Researcher: The target is the guanine nucleotide exchange factor MSS4-like protein from Sarcoptes scabiei.

Target sequence: MAEPEEICEDPPLKFEVNDAGKNAINVYCKIPGCKSLVFLADCALLEQYERVLPIDKTETLVKRFWRIDNMYQFENVSFTQEADTKDGKIKYLACCDCEYGPIGFQDLDTKICYVACDRVCYADCSSR

Starting nanobody, numbered straight along the chain: QVQLQESGGGLVQPGGSLTLSCAASGYTISRKSMGWFRQAPGKENEGVAAINRYDGSTTYADSVKGRFTISRDNAKDTVYLRMNSLKPEDTAIYYCASIIISSDNDFIFFYWGQGTQVTVSS

The predicted pose of the binder on its target:
Amino acid sequence: MAEPEEICEDPPLKFEVNDAGKNAINVYCKIPGCKSLVFLADCALLEQYERVLPIDKTETLVKRFWRIDNMYQFENVSFTQEADTKDGKIKYLACCDCEYGPIGFQDLDTKICYVACDRVCYADCSSR
Amino acid sequence: QVQLQESGGGLVQPGGSLTLSCAASGYTISRKSMGWFRQAPGKENEGVAAINRYDGSTTYADSVKGRFTISRDNAKDTVYLRMNSLKPEDTAIYYCASIIISSDNDFIFFYWGQGTQVTVSS
Repeated sequence: MAEPEEICEDPPLKFEVNDAGKNAINVYCKIPGCKSLVFLADCALLEQYERVLPIDKTETLVKRFWRIDNMYQFENVSFTQEADTKDGKIKYLACCDCEYGPIGFQDLDTKICYVACDRVCYADCSSR
Repeated sequence: QVQLQESGGGLVQPGGSLTLSCAASGYTISRKSMGWFRQAPGKENEGVAAINRYDGSTTYADSVKGRFTISRDNAKDTVYLRMNSLKPEDTAIYYCASIIISSDNDFIFFYWGQGTQVTVSS
């Protein structure tokens, strides 16, 4: 791989939330080489919200989400088929290009989308 | 339009073997998690076998472990289910699906195939 500072990073540091409480920079797929742009800067509100989400044969507790109220603000995202969960009916979100996921979910009652802050990349991770 | 298409089903005697294939159009299934599922008459859909996109690891239902093998050929963009030592209780419609493998052998589904019938009878 490239130099250590060039790998895909975990959720944004404090300076990546702008004055409106939204993502200060673009958000990309976490898979190295994918380069898929999930949403642009200034699209999603940072929300403290705890939910267990599946990932690769396990589950993790996610504590921070990017909230997007309008699904048309996504540049590239795929929705899975409907799933019944303890917290209601949802569709999971995945990278549109490589289908890495789930990166979040859409609540089917409210239509609000939530993208896990730690399942996306905040720099172009592909060539770095 | 994404389509998954199974083939290789048919009528077979108990103890016999079949190999099912799953191919796609409008979609690439190599490097994706895939699973085989079946539905017998009057029963719920059950997972049979799955292959993980990240490490190629495989999982199987207890009822088929040791008898069935899921595999893939990335050059042909095809996923297989080799079924040996078939029993009458293996009679079902078999489906392939593109999935995310979640915890506890649960699955999140993107696309389903049309299904192929497997009938095991003497």

Modeller: Every structure and binding outcome here is a prediction, and none has been measured.

Researcher: The starting nanobody is our template. What does I101L+F110E do to it?

Modeller: It becomes much less likely to bind, by the model, and has no reliable pose. In the template's CDR3, I101 packs on target K57 and shares a backbone hydrogen bond with it, while F110 lies against target T80, A94 and E99. Glutamate would replace that ring with a negative charge beside E99, a plausible cause, though I101L may contribute.

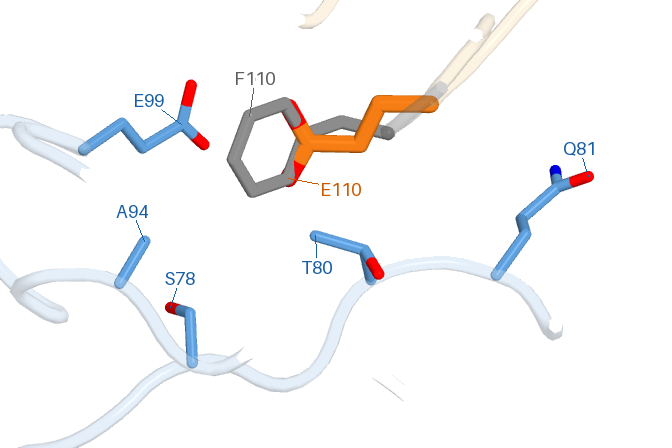
F110E laid onto the template's pose near target T80, A94 and E99, with the old side chain gray, the new one orange and target residues blue. Here and below, any dashes link polar atoms that lie close in one sampled model; only those that persist from model to model count as bonds in the text.

Researcher: What about Y54F+F110W, which keeps both positions aromatic?

Modeller: The model rates it less likely to bind and cannot place it with confidence. The template's Y54, in CDR2, rests on target D56 and Y100. Phenylalanine removes its hydroxyl, while tryptophan may be too large for the space F110 fills. Either could be responsible.

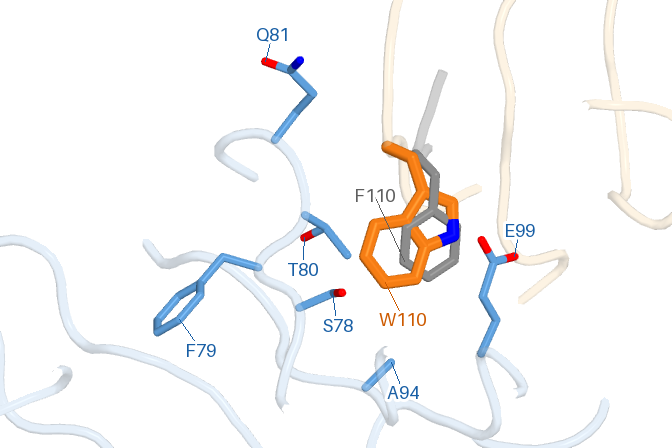
F110W with target S78, F79, T80, A94 and E99.

Researcher: And Y54R+S102L?

Modeller: This design is more likely to bind, by the model, and becomes the template. Binder L102 packs on target P54, as serine did, and adds a backbone hydrogen bond to target K57, although binder I101 stops packing there. Binder R54 has no steady contact, but its neighbour R53 now leans on target Y100. Leucine offers a proline ring more nonpolar surface than serine does, which may help, but the swaps share the credit.

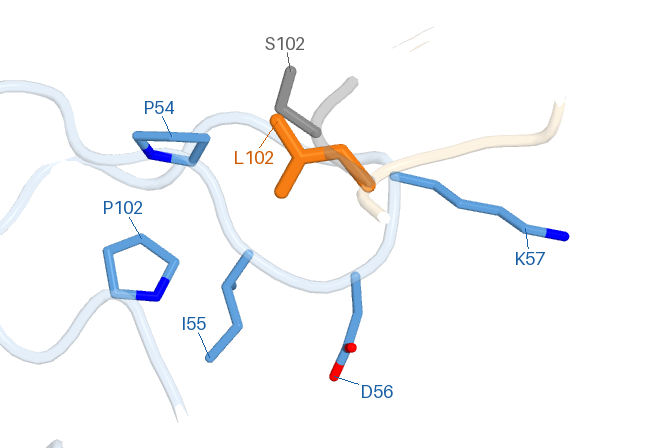
S102L with target P54, I55, D56, K57 and P102.

Researcher: How does R53K+F109D fare on the new template?

Modeller: Binding is predicted to be much less likely, with no dependable pose. Lysine keeps the charge of binder R53 but lacks the flat guanidinium group that can lie against target Y100. Binder F109 bonds to target Q81 backbone to backbone, and aspartate might unsettle that stretch or be repelled by nearby acidic target residues. The two effects cannot be separated.

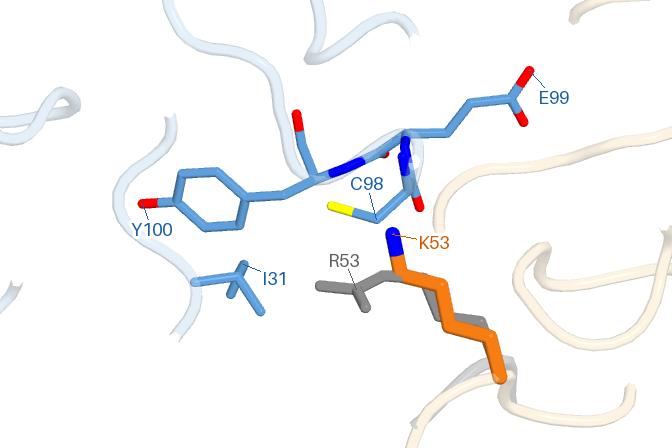
R53K laid onto the template's pose near target I31, C98, E99 and Y100.

Researcher: What happens with L102F+F109Y?

Modeller: The modelled chance of binding falls sharply, and no convincing complex forms. Both swaps enlarge residues that make backbone hydrogen bonds, binder L102 to target K57 and binder F109 to target Q81. A rigid ring may fit poorly against target P54, or the added hydroxyl at 109 may be unwelcome.

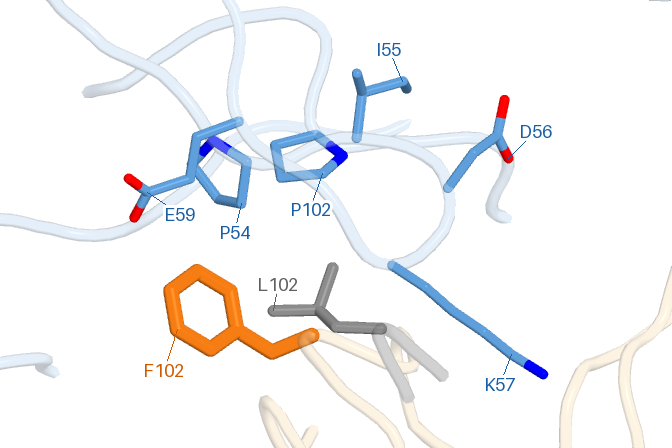
L102F with target P54, D56, K57 and P102.

Researcher: What about F110R alone?

Modeller: That is much less likely to bind, by the model, and its placement becomes uncertain. The template's F110 covers target S78, F79, T80, A94 and E99, and its backbone bonds to Q81. Arginine could in principle pair with E99, but this single swap suggests the patch needs a nonpolar ring more than a complementary charge.

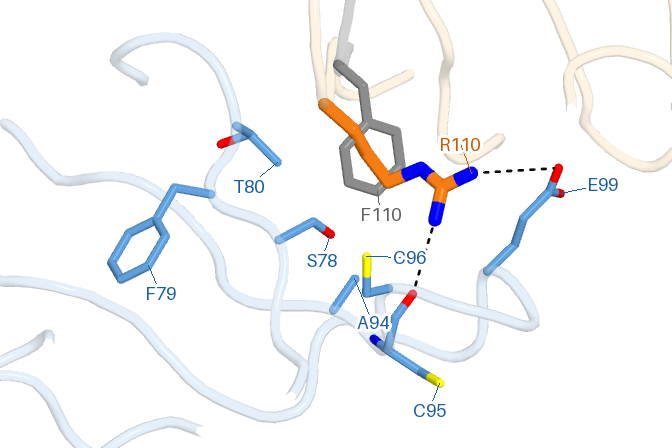
F110R with target S78, F79, T80, A94 and E99.

Researcher: And I100Q, also in CDR3?

Modeller: The model makes it far less likely to bind and finds no trustworthy pose. Binder I100 sits on target G101 and P102. Glycine and proline offer no polar side chains, so a glutamine amide would probably give up water there without finding good partners.

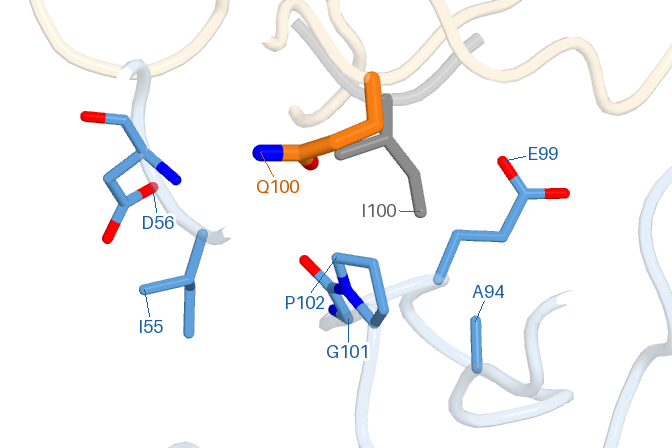
I100Q with target A94, E99, G101 and P102.

Researcher: What does N52D do in CDR2?

Modeller: It makes binding more likely, by the model, and is carried into the template. Neither asparagine nor aspartate holds a steady target contact in this background. However, binder R54 now forms a salt bridge with target D56, while binder L102 loses its backbone bond to target K57. The benefit seems indirect, perhaps because aspartate helps orient the loop or the arginine.

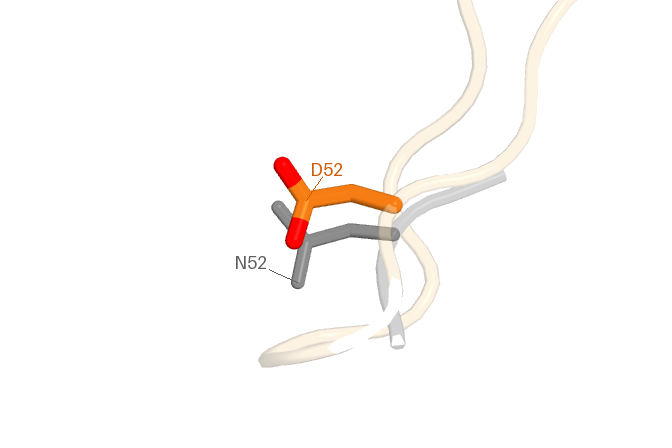
N52D, with no target residue close enough to be drawn.

Researcher: How about I108V+F109L?

Modeller: It is predicted to be much less likely to bind. Binder V108 still touches target T80 but no longer reaches Y92. Binder L109 keeps the backbone bond to target Q81 without packing on it as phenylalanine did. Elsewhere, binder L102 gains target P102 and binder R53 lets go of target Y100. Trimming adjacent side chains may loosen CDR3, though neither swap is isolated.

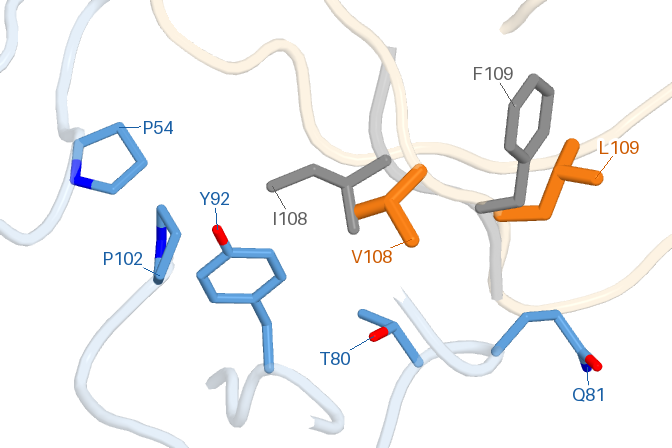
I108V+F109L with target T80, Q81, Y92 and P102.

Researcher: What comes of R54H+Y111Q?

Modeller: A design far less likely to bind, by the model, with no settled pose. Histidine is shorter than arginine and mostly neutral, so binder position 54 probably loses its salt bridge to target D56. Binder Y111 only grazes target Q81 and E99, but its ring might support CDR3 from within.

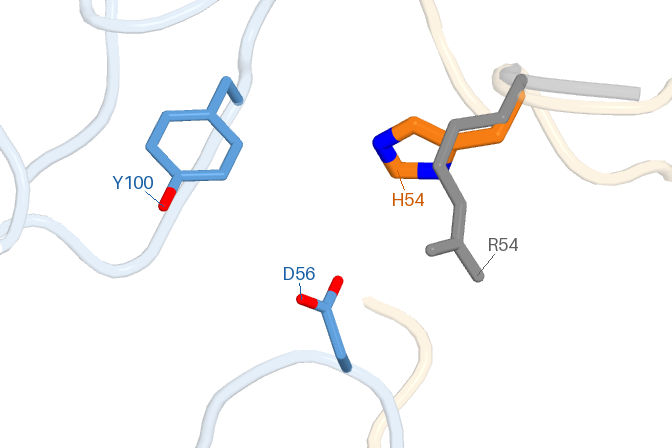
R54H laid onto the template's pose near target D56 and Y100.

Researcher: And K32Q+I101Q?

Modeller: Predicted binding again becomes much less likely, and the model cannot dock it reliably. Binder K32, in CDR1, lies against target E99, and glutamine removes a positive charge beside that acid. Binder I101 hardly meets target K57 in this template, so any cost of changing it might come through loop shape.

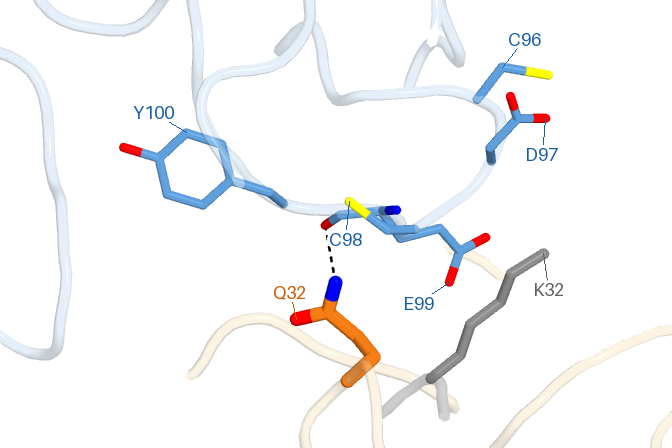
K32Q with target C96, D97, C98 and E99.

Researcher: What if both CDR2 arginines change, with R53H+R54F?

Modeller: It is about as likely to bind, by the model, so the template stays. Binder H53 only brushes target C98, where arginine packed on Y100. Binder F54 gives up the salt bridge to target D56 and settles against target I31, C98 and Y100, while binder L102 regains its backbone bond to K57. Nonpolar packing seems able to stand in for the charge pair.

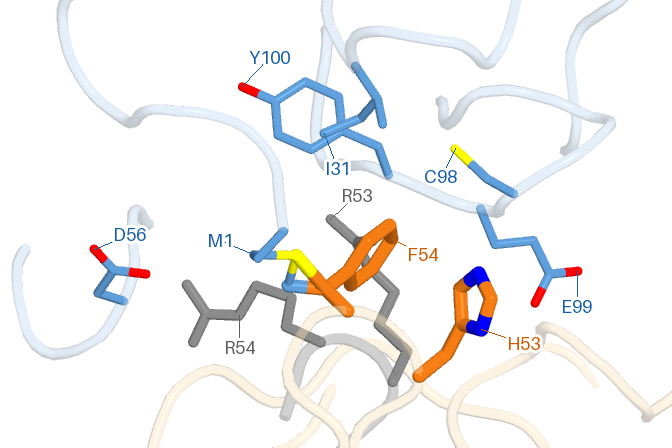
R53H+R54F with target I31, D56, C98 and Y100.

Researcher: How does Y27T+I100A do?

Modeller: The model finds it much less likely to bind and offers no credible pose. Binder Y27, in CDR1, both hydrogen bonds to target E99 and packs on it, and threonine is probably too short for that. Alanine at binder position 100 would leave target G101 and P102 largely uncovered. Either loss might be enough.

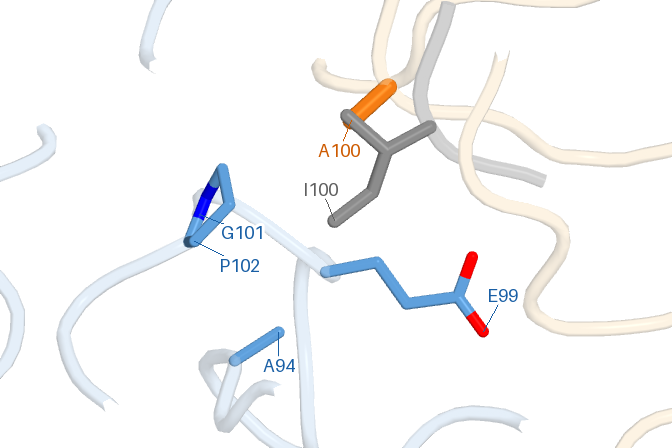
I100A with target A94, E99, G101 and P102.

Researcher: What about K32R by itself?

Modeller: Binding is less likely, by the model. Binder R32 keeps lysine's packing on target E99, adds a salt bridge with it and hydrogen bonds to the backbone of target C96. Those contacts look favorable and do not explain the decline.

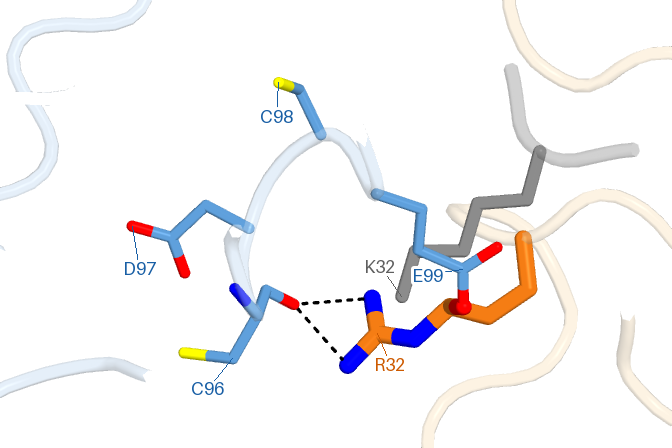
K32R with target C96, D97, C98 and E99.

Researcher: And R54Y+F109Y?

Modeller: This pair is predicted to be far less likely to bind, with no well-defined pose. Tyrosine at binder position 54 cannot make the salt bridge to target D56, and the other swap adds a hydroxyl to the ring packed on target Q81. F109Y was also in an earlier design that lost its pose, which makes it a suspect, though it never appears alone.

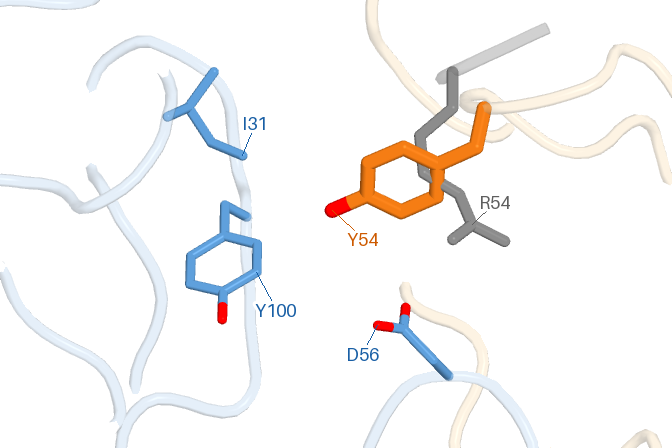
R54Y with target I31, D56 and Y100.

Researcher: What does I100L+I108V give?

Modeller: A design more likely to bind, by the model, and a new template. Binder L100 keeps target G101 and P102 and also reaches T80 and Y92. Binder V108 holds both T80 and Y92, as isoleucine did. Binder L102 adds packing on target Y92 and P102, and binder R53 on target E99. Leucine's different branching may let CDR3 close into a tighter nonpolar cluster, with valine making room. I108V also featured in the decline with F109L, so its effect may depend on its neighbours.

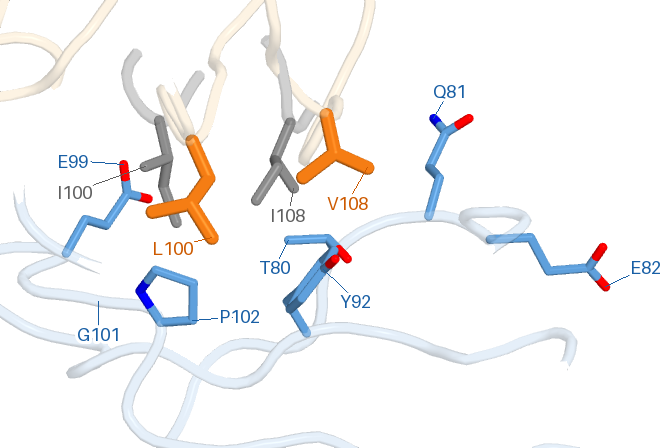
I100L+I108V with target T80, Y92, G101 and P102.

Researcher: How does R31K+K32R compare with that template?

Modeller: It comes out less likely to bind in the prediction. Binder R31 only skims target C98, and lysine there makes no lasting contact. Binder R32 packs on target E99, forms a salt bridge with it and bonds to the backbone of target D97. As with K32R alone, extra polar contacts come with a poorer result, for reasons the contacts don't show.

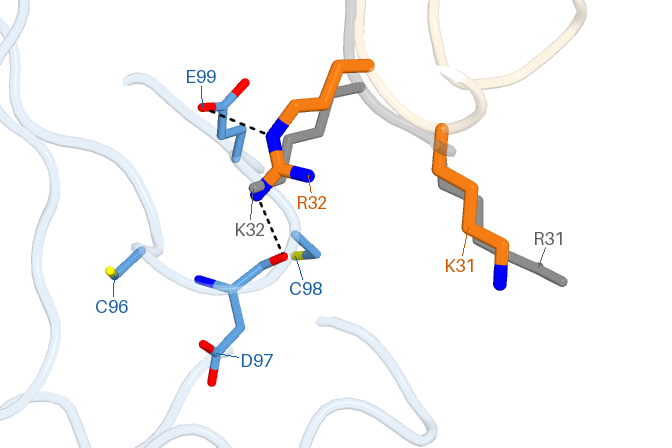
R31K+K32R with target C96, D97, C98 and E99.

Researcher: And R53S+F109P?

Modeller: The modelled likelihood of binding is about unchanged, and the template stands. Binder S53 loses arginine's packing on target E99 and Y100. Binder P109 still packs on target Q81 and keeps the backbone bond, presumably through its carbonyl, since proline has no amide hydrogen. Binder F110 gains a backbone bond to Q81, while binder Y27 stops packing on target E99 and binder V108 on target Y92. So neither arginine at 53 nor a ring as large as phenylalanine at 109 appears essential.

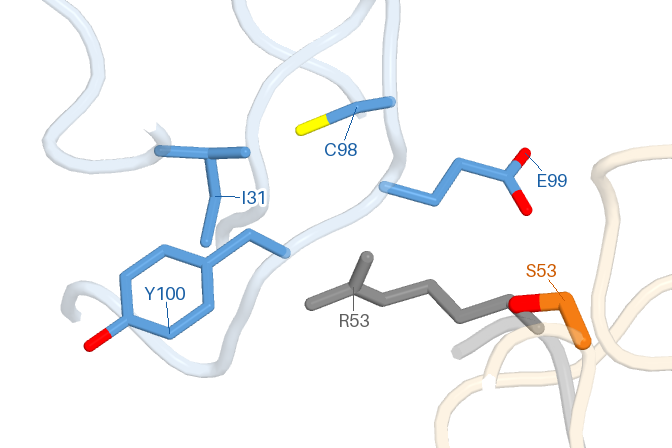
R53S with target I31, C98, E99 and Y100.

Researcher: Which design is best overall?

Modeller: The one carrying N52D+Y54R+I100L+S102L+I108V. It is much more likely to bind than the starting nanobody, by the model, and its interface is confidently predicted.

Final sequence: QVQLQESGGGLVQPGGSLTLSCAASGYTISRKSMGWFRQAPGKENEGVAAIDRRDGSTTYADSVKGRFTISRDNAKDTVYLRMNSLKPEDTAIYYCASILILSDNDFVFFYWGQGTQVTVSS

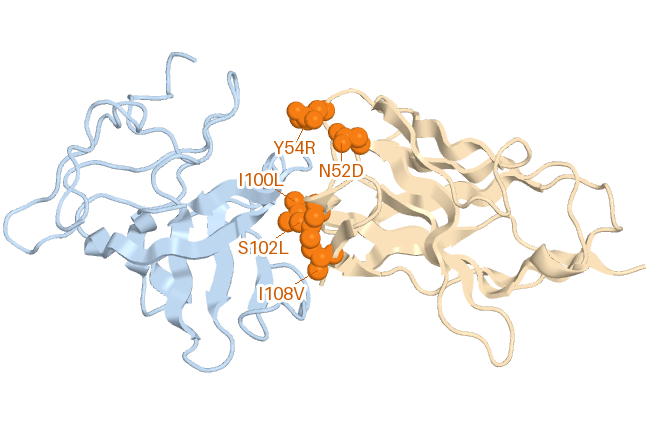
The whole final complex, with the target pale blue, the binder pale orange and the side chains that differ from the start as orange spheres.

Researcher: What does this target want from a binder?

Modeller: The predictions favor a nonpolar CDR3 core. Binder L100, L102 and V108 together cover target P54, T80, Y92, G101 and P102, while binder F110 spans target S78, F79, T80, A94 and E99. Binder position 109 makes a backbone bond to target Q81, with phenylalanine or, in one paired design, proline.

Around that core, they favor binder Y27 and K32 against target E99, binder D104 paired with target K57, and binder R54 paired with target D56, apparently helped by binder D52. CDR2 has some latitude, since phenylalanine at 54 with histidine at 53 does about as well as the arginines.

The clearest things to avoid in the binder, each seen as a single swap, are glutamine at 100, arginine at 110 and arginine at 32. Paired swaps also caution against glutamate or tryptophan at 110, alanine at 100, phenylalanine at 102, and tyrosine, aspartate or leucine at 109. Overall, the predictions favor snug, medium-sized aliphatic side chains beside F110, with charges kept around the edge.